Designing a minibinder for a winged helix DNA-binding protein

The target is a winged helix DNA-binding protein from Sphingomonadales: MADRASDYASIPTFAPIGSASAPVGASPVHASQVRDLLRARRIRADFLPGDLFADPAWDMLLDLLAAQLEQERVSVSSLCIAAAVPPTTALRWIGTLTDKGLVVRQADPQDGRRVFIALAQEAADALIAWFGASRRYLAV

The starting binder has 81 residues: RNEYEEVAERDYKRYKEEFDKLPENDEEKRIAEAIFEEALEFIDSFKDKYPDADEEEVEEFFKEAMEFFLSELKELLKKLR

Structure prediction before any mutation:
Amino acid sequence: MADRASDYASIPTFAPIGSASAPVGASPVHASQVRDLLRARRIRADFLPGDLFADPAWDMLLDLLAAQLEQERVSVSSLCIAAAVPPTTALRWIGTLTDKGLVVRQADPQDGRRVFIALAQEAADALIAWFGASRRYLAV
Amino acid sequence: RNEYEEVAERDYKRYKEEFDKLPENDEEKRIAEAIFEEALEFIDSFKDKYPDADEEEVEEFFKEAMEFFLSELKELLKKLR
Repeated sequence: MADRASDYASIPTFAPIGSASAPVGASPVHASQVRDLLRARRIRADFLPGDLFADPAWDMLLDLLAAQLEQERVSVSSLCIAAAVPPTTALRWIGTLTDKGLVVRQADPQDGRRVFIALAQEAADALIAWFGASRRYLAV
Repeated sequence: RNEYEEVAERDYKRYKEEFDKLPENDEEKRIAEAIFEEALEFIDSFKDKYPDADEEEVEEFFKEAMEFFLSELKELLKKLR
């Protein structure tokens, strides 16, 4: 079993660093919080016509953040499903997010040849900062 | 027969040729074959979700998917060289 996948698929990579507390100046973001946000957006269709709402870029970025926090890799097909738009539209958004430097391709030509999509570091940091800032508007 | 079978045969031959002409050695051939197979798996994963797509929609889907993975192959080969 080659170890090059450990940069993307190493199961323990994230857990020790952020598991105990939030040493950075904000509470840590948990995958369940990100998944709850995605679920809240999805259930709008139970109450309003669901075809009024589409934000594939946002949904892709949140799905990638949740997967990163879960230490899961995201295939192109899985990400397109998360976008909840036709797949040709989803592929174009992946291209746009790549061109803007928000996502990166994760293909290892020597060990793993499948294409996975991950957040660029700047995008992951921005999304985590967004969660920190947005909590004060949701405070109870 | 369905629209996917007709479009898939036509697009398969076209894109197989495009993928096959890019490698310059055996390692690159293996990579190209793996990414071509991933593209086919991607396309197949969505066929059941869109059974009512007409021929033009199926053709657009196949072309967009194959162009995406062809672009990925070109970038990978560039990094190897």

The target's site has a largely nonpolar patch, formed by V76, C80, I81, P87, L91, I94 and V115, bordered by the positively charged R92, R105, R113 and R114. The binder lays its second and third helices across it. Every structure and outcome here is a computed prediction, with no experiment behind it. Each variant is made from, and compared with, the best design so far, called the incumbent. Changes are always in the binder.

Variant 1. R30K changes a residue with no steady target contact, and F69M replaces a helix 3 ring resting on the target's V76 and V115. Predicted binding is far weaker, and the binder has no reliable placement. Losing the ring is the likelier cause, though neither change is tested alone.

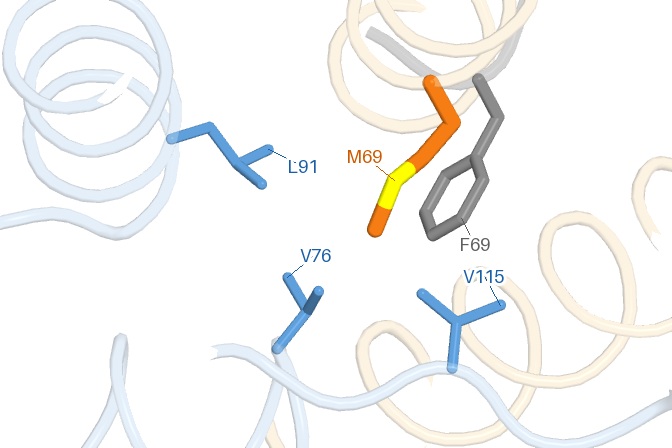
F69M near target V76, L91 and V115, with the old side chain gray, the new one orange and target residues blue. Here and below, any dashes link polar atoms that lie close in one sampled model; only those that persist from model to model count as bonds in the text.

Variant 2. E72K reverses the charge of a helix 3 glutamate that touches the target's V115 and forms a salt bridge with R105. It scores far below the incumbent, with no convincing bound arrangement. Lysine probably turns an attraction to the arginine into repulsion.

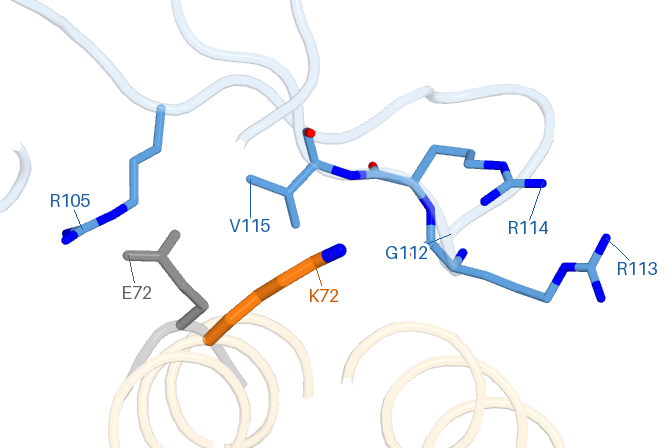
E72K beside target R105 and V115.

Variant 3. A34E and F46I both alter helix 2, where A34 touches the target's R113 and F46 covers C80, I81 and P87. The modelled interaction gets weaker, and its geometry becomes uncertain. Glutamate may crowd its spot, or isoleucine may fail to replace the ring's broad surface.

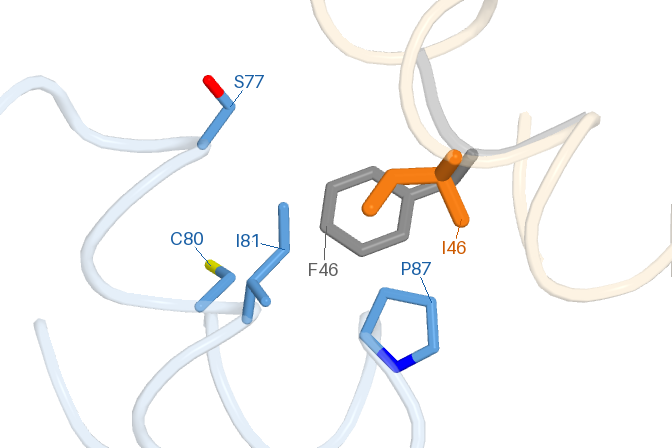
F46I facing target C80, I81 and P87.

Variant 4. F46V alone replaces the ring over the target's C80, I81 and P87. This variant is predicted to bind more weakly and cannot be placed reliably. Valine is nonpolar too, so size and shape seem to matter here.

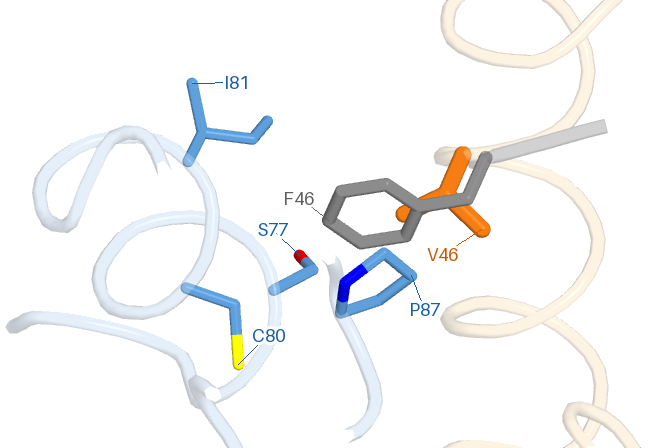
F46V with target S77, C80, I81 and P87.

Variant 5. L76E and K79E put two acids near the end of helix 3, where L76 touches the target's A107 and K79 has no steady partner. Predicted binding is stronger, and both changes join the incumbent. Neither glutamate makes a lasting contact, so direct contacts don't explain the gain. Extra negative charge may suit this arginine-rich site from a distance.

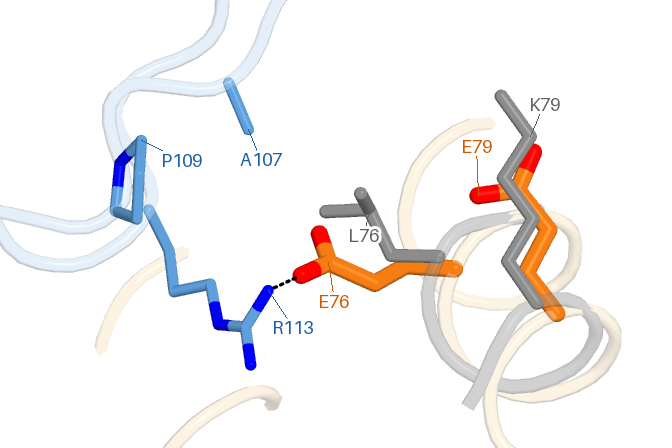
L76E and K79E with target A107, P109 and R113.

Variant 6. E76A removes one of those acids, which has no steady target contact. It scores below the incumbent. Alanine finds no partner either, and a hydrogen bond from binder S45 to target S77 disappears. The result fits the idea that negative charge helps here.

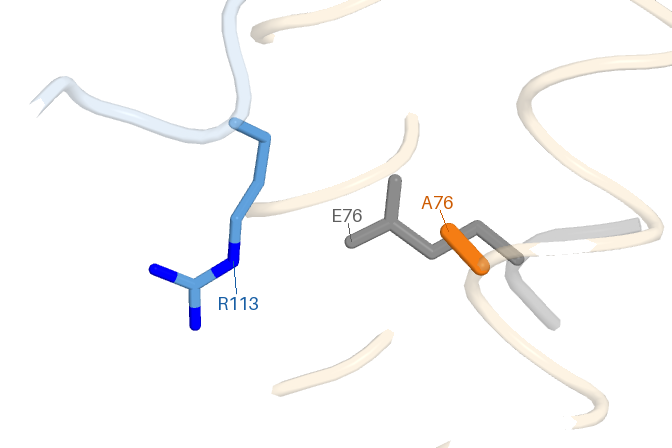
E76A near target R113.

Variant 7. In helix 3, A65Y enlarges a residue that grazes the target's L91, and F68H replaces a ring nestled against V76, L91 and I94. The modelled interaction gets much weaker, leaving no dependable pose. Histidine may be too polar for this patch, tyrosine too bulky, or both.

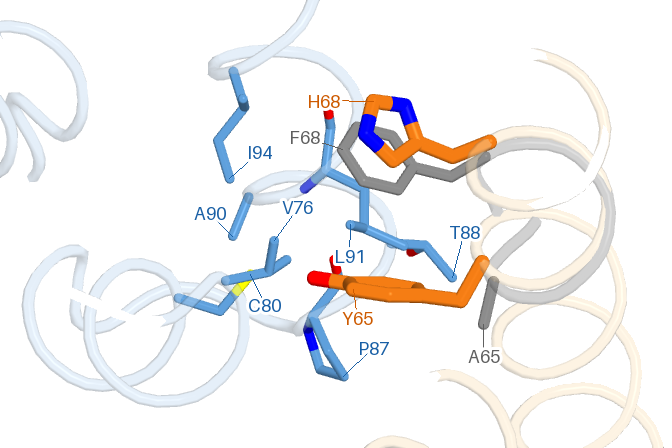
F68H and A65Y, overlaid on the earlier design's pose, near target V76, L91 and I94.

Variant 8. E27D shortens a helix 2 residue without a steady target contact, while E75R changes a helix 3 acid that brushes the target's R105. Predicted binding is weaker. D27 still has no partner, but R75 brings positive charge close to R105, making repulsion a plausible cause. The bond from binder S45 to target S77 is also lost.

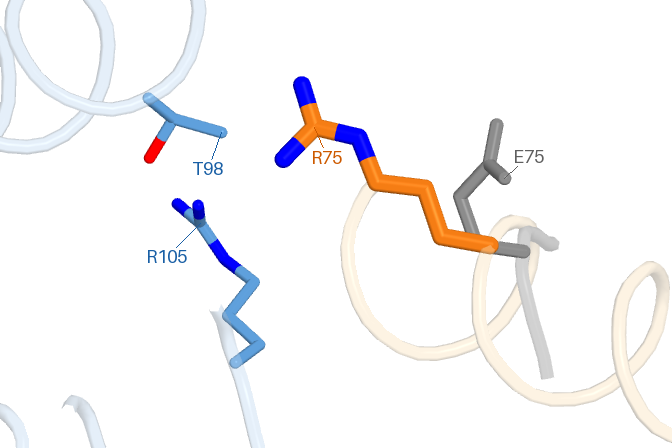
E75R with target T98 and R105.

Variant 9. F46E replaces the ring on the target's C80, I81 and P87, and E64D shortens a helix 3 acid that touches T88 and pairs with R92. The variant scores far below the incumbent and has no clear placement. Charge against a nonpolar patch is probably costly, and aspartate may also reach R92 less easily.

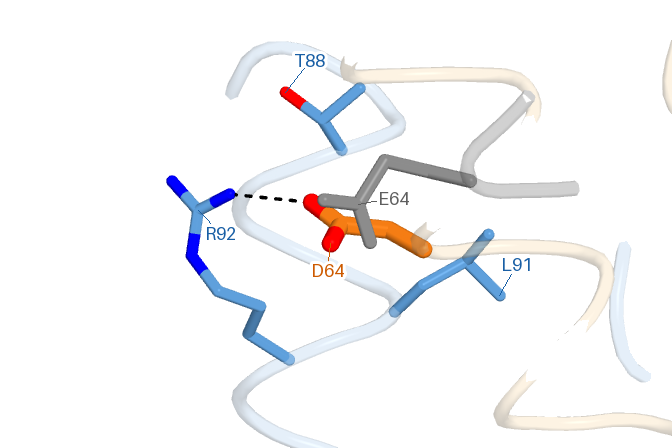
E64D beside target T88, L91 and R92.

Variant 10. F68I swaps out the ring on the target's V76, L91 and I94, while E76W replaces an acid with no steady partner. Predicted binding is much weaker, with the pose unresolved. Reduced packing and lost negative charge could both contribute.

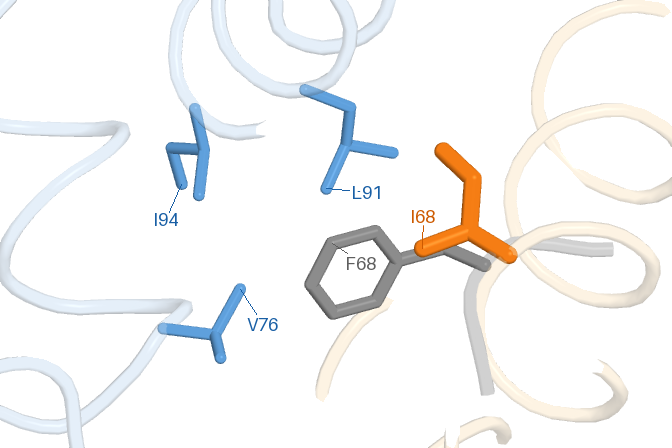
F68I, overlaid on the earlier design's pose, with target V76, L91 and I94.

Variant 11. F42A trims a helix 2 ring that lies against the target's V76, S77, C80 and L91. The binder is predicted to bind far more weakly, and no trustworthy complex emerges. A lone methyl group probably leaves a gap in the middle of the interface.

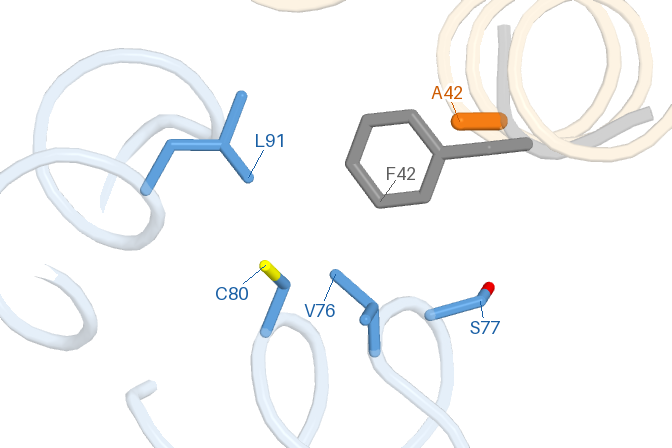
F42A, overlaid on the earlier design's pose, with target V76, S77, C80 and L91.

Variant 12. Y50E changes a loop residue resting on the target's P87, and E60Y replaces a helix 3 acid paired with R92. The modelled interaction gets far weaker, and the binder's position is uncertain. Losing either the ring against proline or the salt bridge could be responsible.

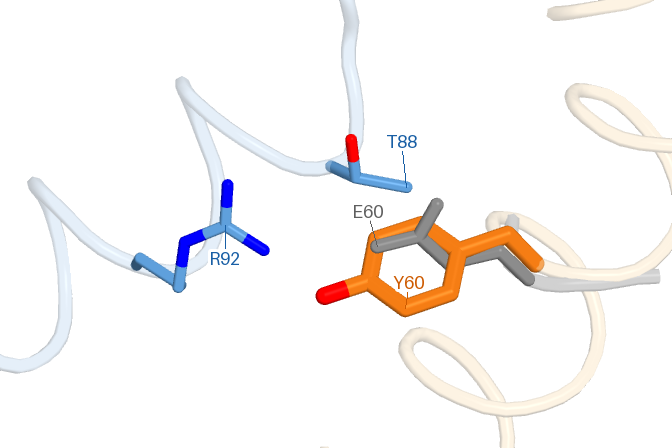
E60Y, overlaid on the earlier design's pose, near target T88 and R92.

Variant 13. F61L puts a smaller nonpolar residue where helix 3 meets the target's P87 and T88. It scores above the incumbent and takes its place. Leucine keeps both contacts and may simply fit more comfortably, though the contacts don't show why. The bond from binder S45 to target S77 goes here too, so it appears dispensable.

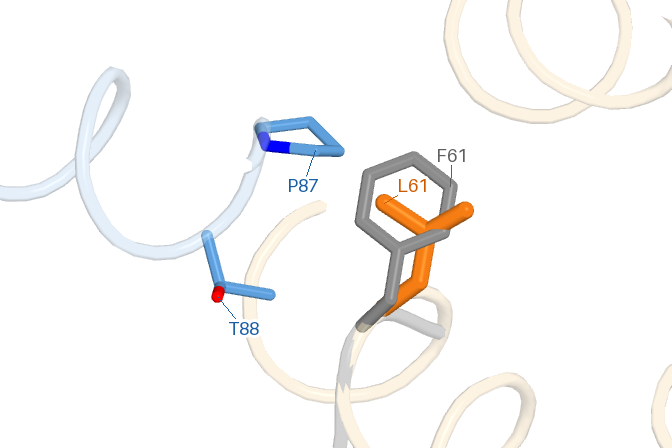
F61L against target P87 and T88.

Variant 14. I35Y and E38N alter helix 2, where I35 skims the target's R113, and E38 lies against R114 and V115, hydrogen bonding to the latter's backbone. Predicted binding is stronger, and both changes carry forward. Y35 now rests on the target's A107 and R113, while N38 bonds to the backbone of G112 and R113. Binder A34 and F68 gain contacts with target R113 and R105 respectively, although binder E79 loses a salt bridge it had by now formed with R105. The added packing, the new bonds or both may explain the gain.

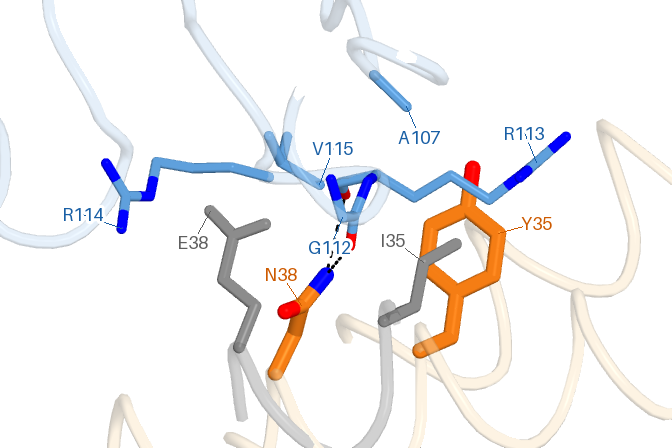
I35Y and E38N with target A107 and G112 through V115.

Variant 15. A34V and F69I introduce branched side chains where A34 touches the target's R113 and F69 touches V115. The pair scores far below the incumbent. V34 keeps its contact, but I69 hardly reaches V115. Binder F42 also loses target P87, while binder Y50 gains a bond to the backbone of target V85. Poorer nonpolar packing is a likely cause, but the two changes cannot be separated.

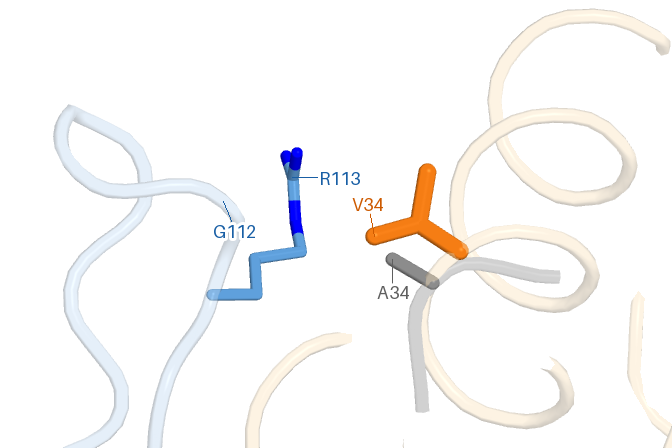
A34V beside target G112 and R113.

Variant 16. K49R exchanges one positive residue for another where helix 2 leans on the target's I81. Predicted binding is essentially unchanged, and the incumbent keeps K49. Arginine makes the same contact, suggesting that either long side chain serves.

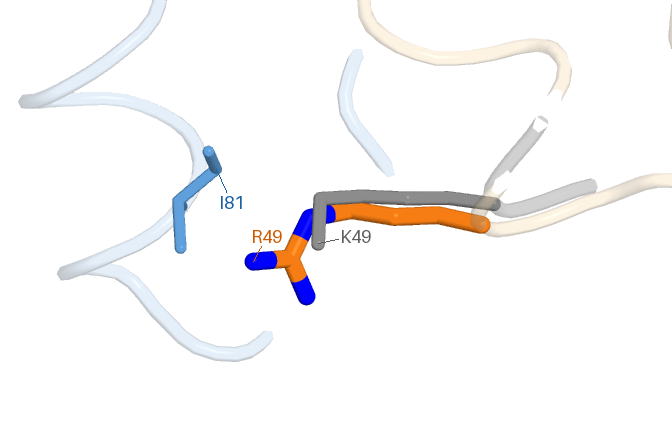
K49R next to target I81.

Variant 17. A34G removes the methyl group touching the target's R113. The modelled interaction gets weaker. Glycine only grazes R113, binder Y35 trades target A107 for V115, and binder N38 shifts its backbone bonding from G112 and R113 to V115. A salt bridge appears between binder E76 and target R105, without making up the loss. Alanine probably steadies both the helix and its local fit.

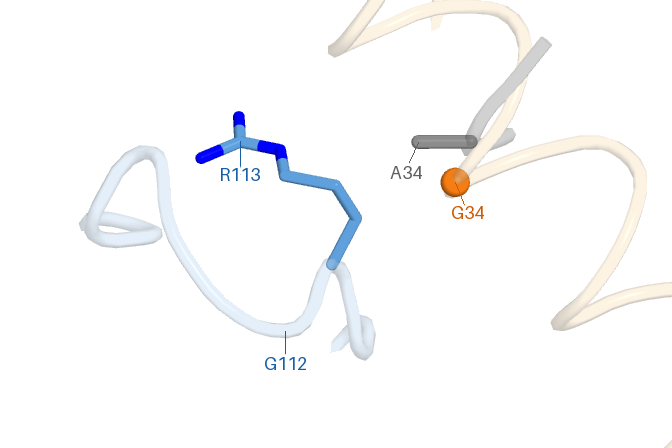
A34G with target G112 and R113.

Variant 18. N38D puts a charge on the residue bonded to the backbone of target G112 and R113, and E41D shortens a helix 2 acid with no steady contact. This variant is predicted to bind far more weakly. D38 pairs with the target's R114 and bonds to the V115 backbone, while D41 stays unengaged. Binder Y35 and E76 find new partners, but Y35, L61 and F68 lose their packing against target A107, T88 and R105 respectively. That rearrangement may cost more than the new salt bridges return.

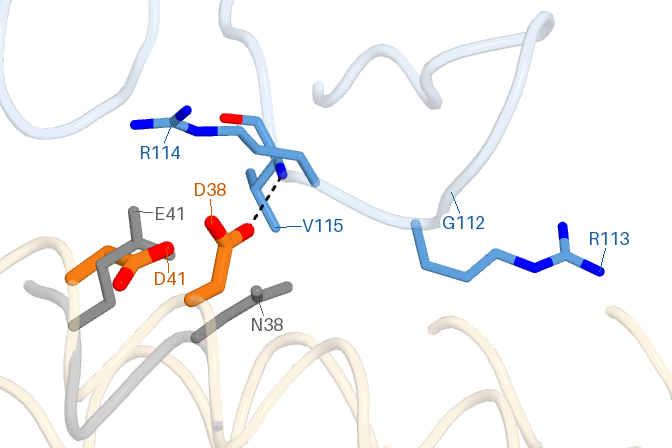
N38D and E41D with target G112 through V115.

Variant 19. Y35E replaces the ring on the target's A107 and R113, and F46N replaces the one on C80, I81 and P87. Predicted binding is far weaker, with no reliable bound structure. The smaller, polar residues probably give up packing at both spots.

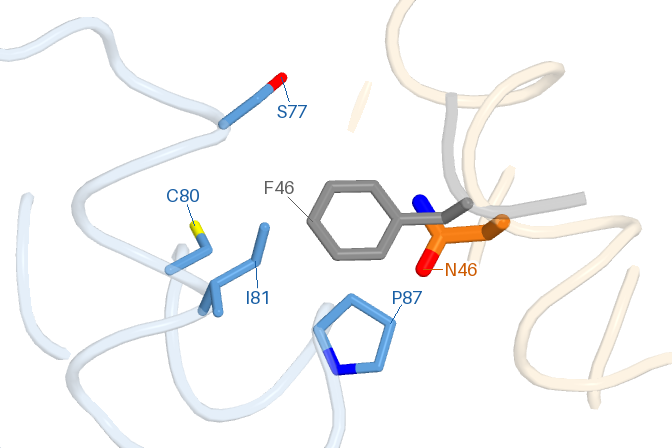
F46N facing target S77, C80, I81 and P87.

The best design is variant 14, which carries I35Y, E38N, F61L, L76E and K79E. It scores far above the start, and its interface is predicted with confidence.

Its sequence is: RNEYEEVAERDYKRYKEEFDKLPENDEEKRIAEAYFENALEFIDSFKDKYPDADEEEVEELFKEAMEFFLSELKEELKELR

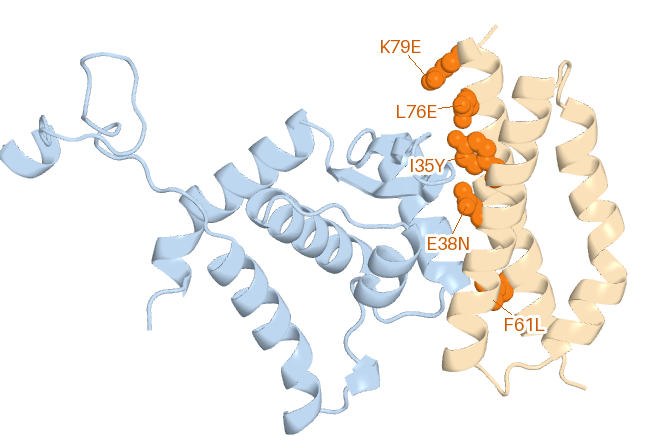
The final complex, with the target pale blue, the binder pale orange and side chains that differ from the start as orange spheres.

For this target, the predictions favor an aromatic core: binder F42, F46, F68 and F69 over the nonpolar patch. Every variant that replaces one of these rings scores lower, though only F42 and F46 are changed in isolation. Position 61 differs, preferring leucine to phenylalanine. Near the target's G112 and R113, the favored arrangement is alanine at binder position 34, with tyrosine at 35 for packing and asparagine at 38 for backbone hydrogen bonds.

Around that core, the predictions favor acids facing the target's arginines. In the final model, binder E60 and E64 pair with R92, E72 with R105, and E76 with R113, and single changes support both E72 and E76. The things to avoid are positive charge near the target's R105, smaller or polar replacements for the core rings, and extra salt bridges that come at the expense of packing.